How does a protein grip a surface made largely of prolines, leucines and tyrosines, with charged and polar groups mixed in? Nonpolar side chains reward a close fit, while polar groups need partners to replace the water they lose. That is the problem this site on muconolactone Delta-isomerase from Pseudomonadota poses for a nanobody. All structures and effects on binding here are presumably reasonable computed guesses, not measurements.

Target sequence: MLFLIHFEVTVPADTPTELKEQLRQGEHARAFEFIEAGKLRRIWRPVGTADTCCIWEADSLEELHAAVRSLPLYPYMKLSVTPLVEHPVAVAWKKEHGPMPAF

Starting nanobody: QVQLVESGGGLVQAGGSLRLSCAASGSTSDILLMGWYRQAPGKERELVAAIFVVSPITYYADSVKGRFTISRDNAKNTVYLQMNSLKPEDTAVYYCAADVDYGTEKYWGQGTQVTVSS

Numbering is sequential along each chain, rather than by an antibody convention. The target presents L19, Q22, L23, R69 and S70 on helices, and P16, P72, Y74, P75 and Y76 on loops. The binder meets it with all three CDRs and some framework. Each mutant is compared with the template, the best design up to that point.

We begin in CDR2 with V54->L, and predicted affinity improves. The valine touches target S70, whereas the longer leucine lies against target R69. Two hydrogen bonds disappear, from the backbone of binder S29 to target R69 and from binder S55 to the backbone of target S70. Arginine has a hydrocarbon stem, and covering it may outweigh those losses. This mutant becomes the template.

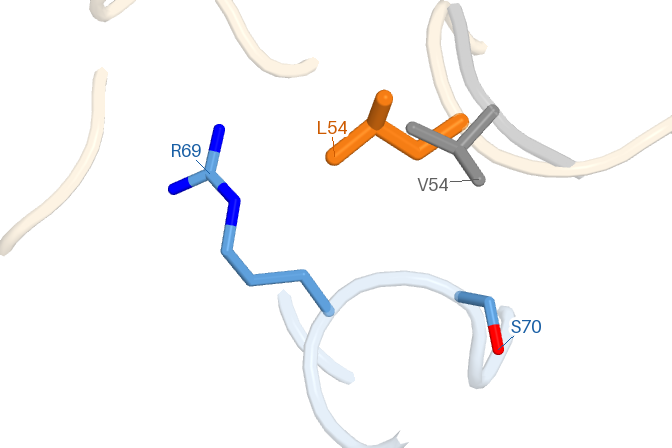
V54->L beside target R69 and S70, with the old side chain gray, the new one orange and target residues blue. Each close-up shows one of several predicted models, with close polar atoms joined by dashes; the text counts only contacts that most of the models share.

Introducing I57->V in CDR2 is predicted to impair binding. The template's isoleucine rests on target P72, and valine touches both P72 and L23. The contacts do not explain the loss, though one carbon fewer may mean a looser fit. Isoleucine stays.

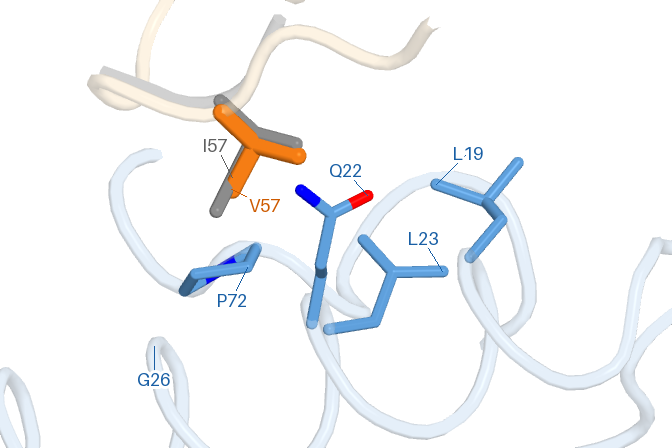
I57->V with target L19, Q22, L23 and P72.

With F52->N, also in CDR2, the modelled interface is likely far worse than the template's. Phenylalanine lies against target L23 and P75, while the mutant cannot be placed reliably on the target. A small polar amide is presumably a poor substitute for a ring between nonpolar partners.

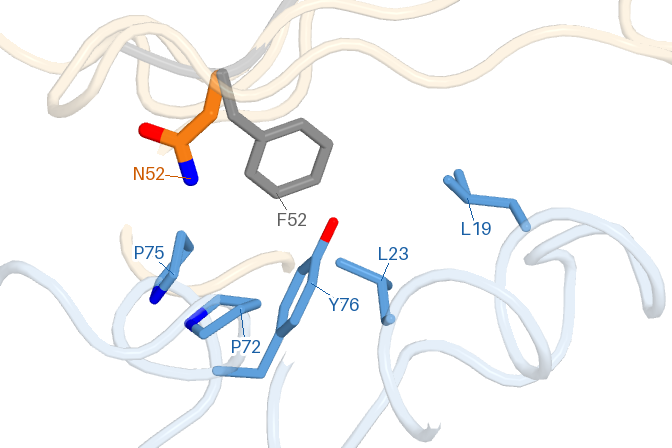
F52->N with target L19, L23, P72 and P75.

Predicted affinity after S29->N in CDR1 is about unchanged. Serine only grazes target R69 in the template, and asparagine does the same. Neither seems to contribute much, and serine is retained.

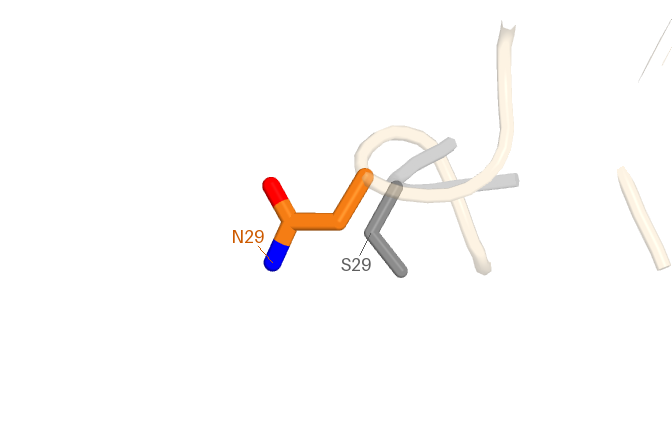
S29->N, with no target residue near enough to be drawn.

The mutation F52->L is expected to impair binding severely. Leucine keeps the contact with target L23 but exchanges P75 for P72, and binder L33 loses P75 too. Binder S55 regains its hydrogen bond to the target S70 backbone, without rescuing the mutant. Being hydrophobic is apparently not enough here, so F52 stays.

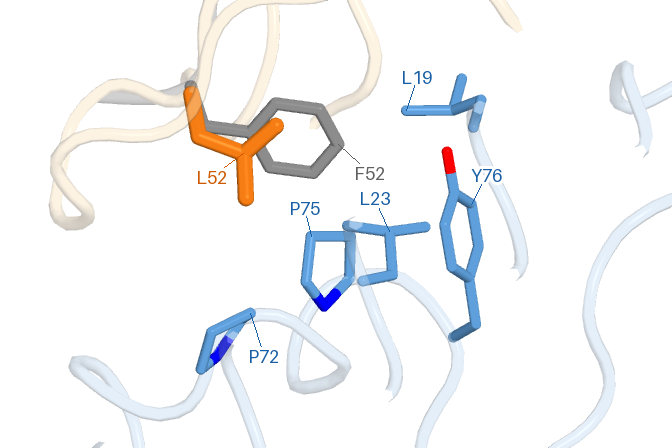
F52->L with target L23, P72, P75 and Y76.

For Y59->D in CDR2, the computed interface is likely much poorer than the template's. Tyrosine covers target P16 and L19, and with aspartate no dependable arrangement of the complex emerges. Losing the ring is a plausible cause, perhaps compounded by a negative charge near target E18. We keep tyrosine.

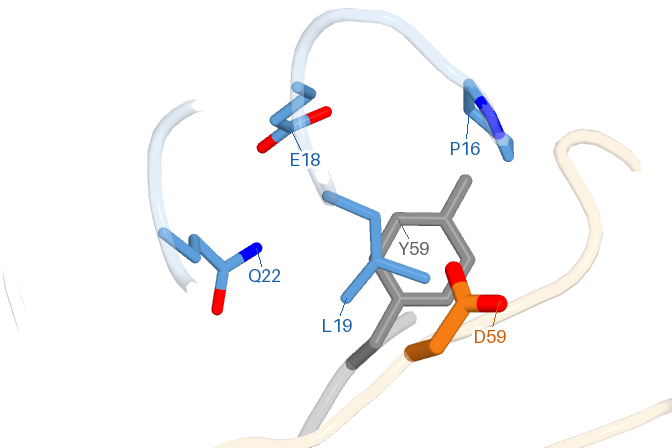
Y59->D with target P16, E18, L19 and Q22.

Predicted affinity after F52->M falls sharply. The mutant's position on the target is uncertain, so we cannot say whether methionine reaches target L23 and P75 as phenylalanine does. With an amide, a branched chain and a flexible chain all falling short, we infer that the flat aromatic ring matters, and it remains.

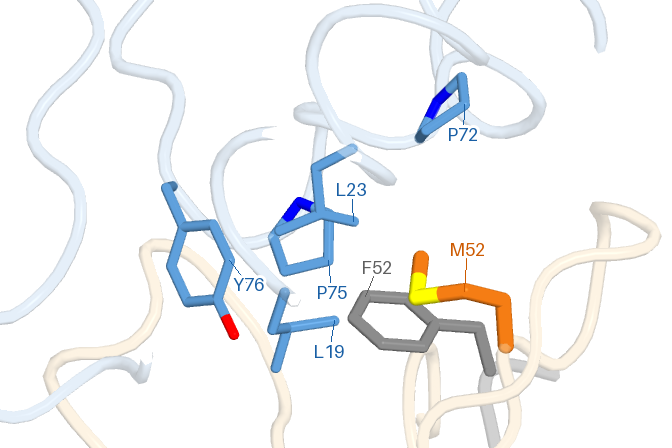
F52->M with target L19, L23, P75 and Y76.

When introduced, Y59->I greatly impairs predicted binding. The model finds no trustworthy complex. Isoleucine is nonpolar, but it is short and branches near the backbone, so it probably cannot span target P16 and L19 as tyrosine does. The template is unchanged.

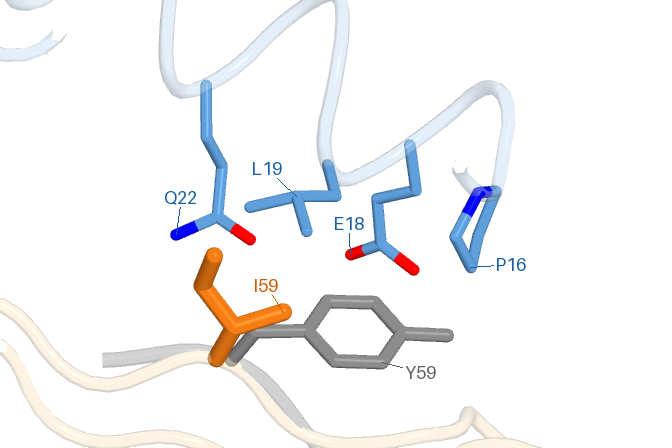
Y59->I, laid onto the earlier design's pose, with target P16, E18, L19 and Q22.

With L32->F in CDR1, the modelled interface is likely far inferior to the template's. Leucine nestles against target Y74 and P75, whereas the mutant has no well-defined placement. Rings often pair well with tyrosine and proline, but this one may be too bulky or rigid for the space. Leucine stays.

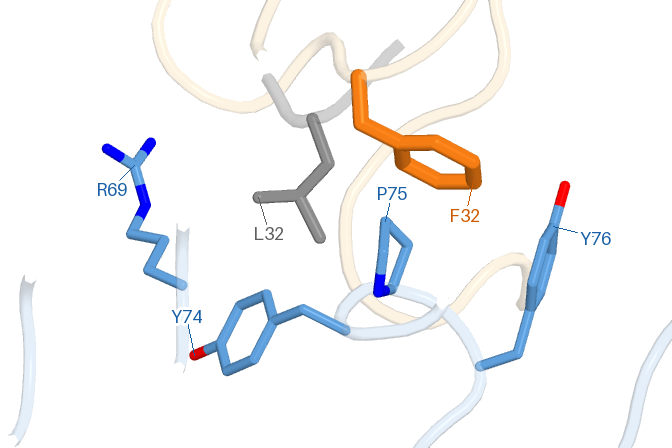
L32->F with target R69, Y74, P75 and Y76.

Expected affinity after I57->N is greatly reduced. Isoleucine's contact with target P72 gives way to a complex that cannot be modelled with confidence. Asparagine is similar in size, but a proline ring offers its amide no hydrogen bond, which suggests that this position needs hydrocarbon. We keep isoleucine.

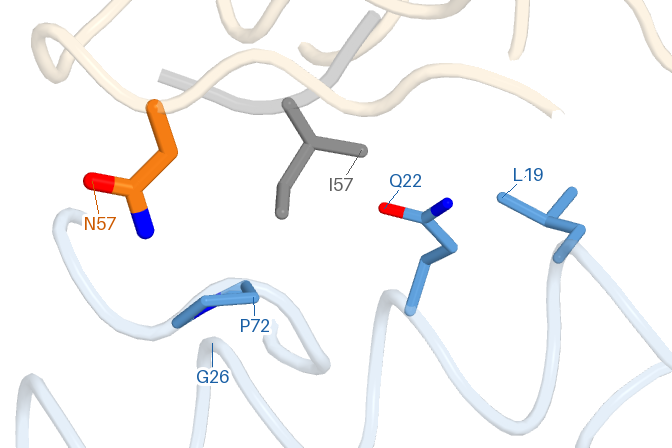
I57->N with target L19, Q22 and P72.

The mutation Y59->L is predicted to weaken binding drastically. Nothing reliable can be said about leucine's contacts, because the mutant's placement is unresolved. Since two aliphatic residues fare as badly as aspartate, charge cannot be the whole explanation. Tyrosine's breadth over target P16 and L19 seems to be what counts, and Y59 stays.

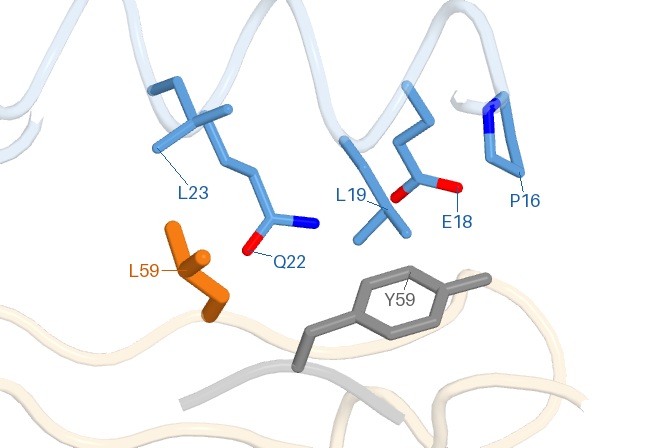
Y59->L with target P16, E18, L19 and L23.

For T58->A in CDR2, the computed interface is likely much worse than the template's. Threonine hydrogen-bonds to target Q22 through its backbone, while alanine hardly meets Q22. Binder Y59 gains a contact with target E18, and binder F52 loses target P75. Alanine has the same backbone atoms, so the threonine side chain may act indirectly by holding CDR2 in shape. It is retained.

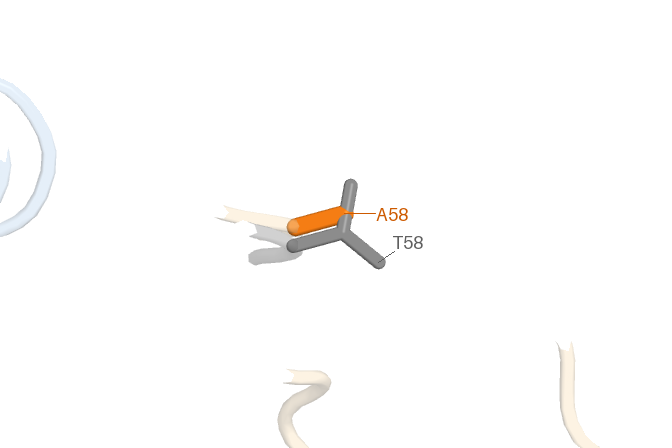
T58->A, shown without target residues because none lies close enough.

Predicted affinity after D101->E in CDR3 improves. Both acids form a salt bridge with target R69, and both hydrogen-bond to and lie against target Y74. The new contact is elsewhere, between binder F52 and target Y76. An extra methylene may preserve the polar pairings while letting the binder settle more snugly. E101 joins L54 in the template.

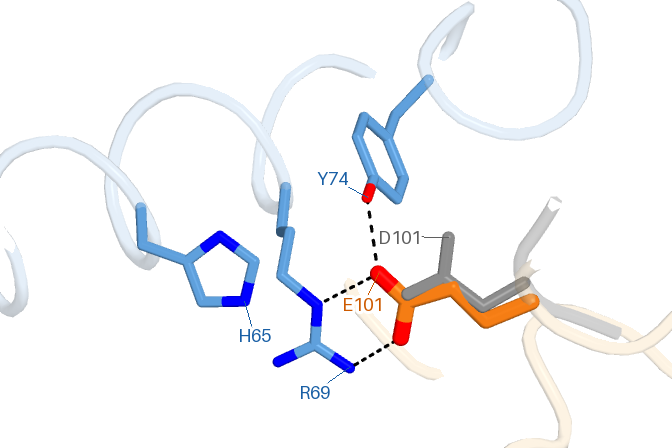
D101->E with target H65, R69 and Y74.

Introducing S55->R in CDR2 is expected to damage binding badly. Serine sits against target P72, and the arginine mutant yields no credible binding arrangement. A long, charged side chain may be hard to accommodate where a small one fits. Serine stays.

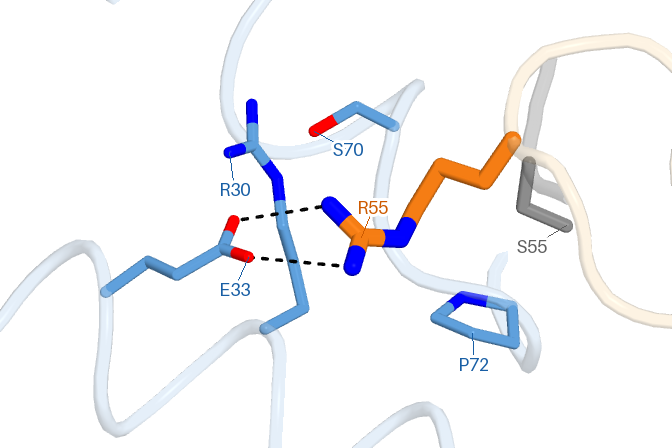
S55->R with target R30, E33, S70 and P72.

With I57->W, the modelled interface is likely far poorer than the template's. Isoleucine now touches both target L23 and P72, while tryptophan leaves the binder's position in doubt. Taken with valine and asparagine, this suggests a space that suits a nonpolar side chain of just about isoleucine's size. I57 remains.

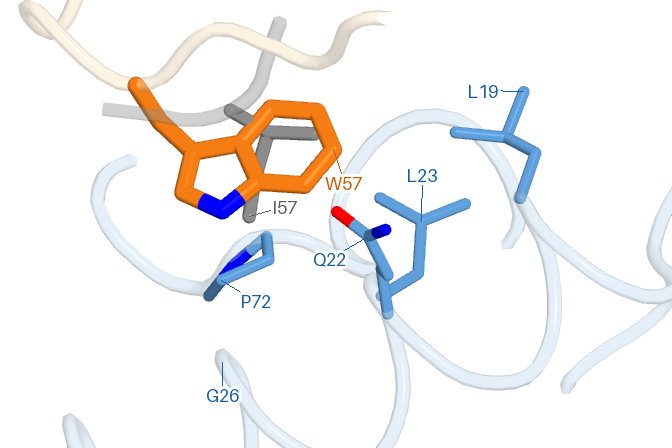
I57->W with target L19, Q22, L23 and P72.

Computed affinity after L33->I in CDR1 improves. Leucine touches target P75, and isoleucine keeps that contact while adding target Y76. The two are isomers, so the gain presumably comes from shape, with the relocated branch fitting this loop better. I33 enters the template.

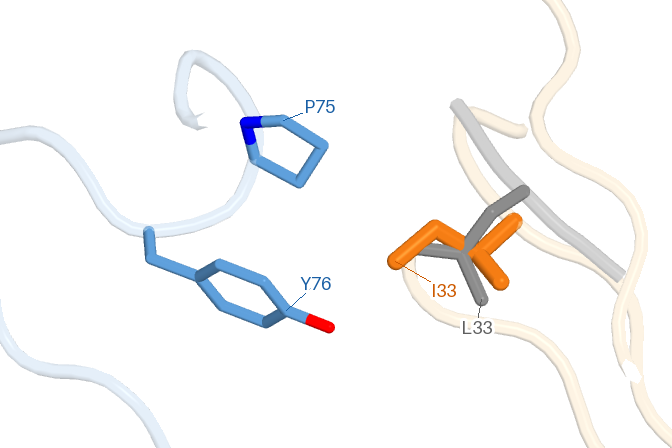
L33->I with target P75 and Y76.

The mutation S55->Q is predicted to impair binding. Serine touches only target P72, whereas glutamine contacts target S70, L71 and P72 and hydrogen-bonds to the backbone of R69 and L71. However, binder I57 loses target L23. As with arginine, the larger residue may disturb the neighboring fit, and extra hydrogen bonds need not repay that cost. Serine is kept.

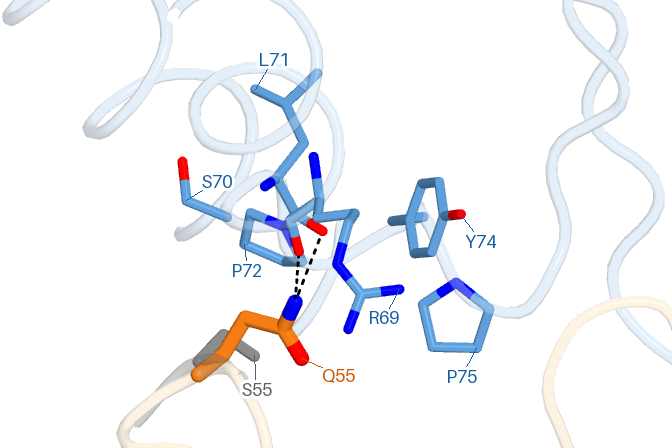
S55->Q with target R69, S70, L71 and P72.

The best design overall is therefore L33->I/V54->L/D101->E. It is predicted to bind far better than the starting nanobody, and its interface is modelled with confidence.

Final sequence: QVQLVESGGGLVQAGGSLRLSCAASGSTSDILIMGWYRQAPGKERELVAAIFVLSPITYYADSVKGRFTISRDNAKNTVYLQMNSLKPEDTAVYYCAADVEYGTEKYWGQGTQVTVSS

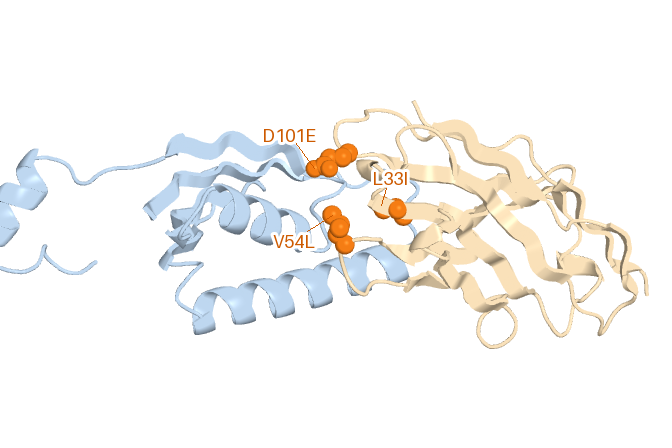
The final complex, with the target pale blue, the binder pale orange and the side chains that differ from the start as orange spheres.

What does this target want from a binder? The predictions favor aromatic rings at two positions: F52 against target L23, P75 and Y76, and Y59 across target P16 and L19. Around them they favor closely fitted aliphatic side chains, with L32 on target Y74 and P75, I33 on P75 and Y76, L54 on R69, and I57 on L23 and P72.

The favored polar residues are glutamate at binder position 101, paired with target R69 and Y74, threonine at 58, whose backbone bonds to target Q22, and a small serine at 55. Binder position 29 accepts serine or asparagine. In the framework, L47 touches target P16, and K65 forms a salt bridge with target E18 while D62 puts a like charge nearby, but these positions are untested.

The predictions argue against removing either aromatic ring, adding bulk at 32, 55 or 57, shrinking 57 or 58, and placing small polar groups against the nonpolar patches. They favor modest changes in length or branching that keep the chemistry and refine the fit, although even a conservative change can cost predicted affinity.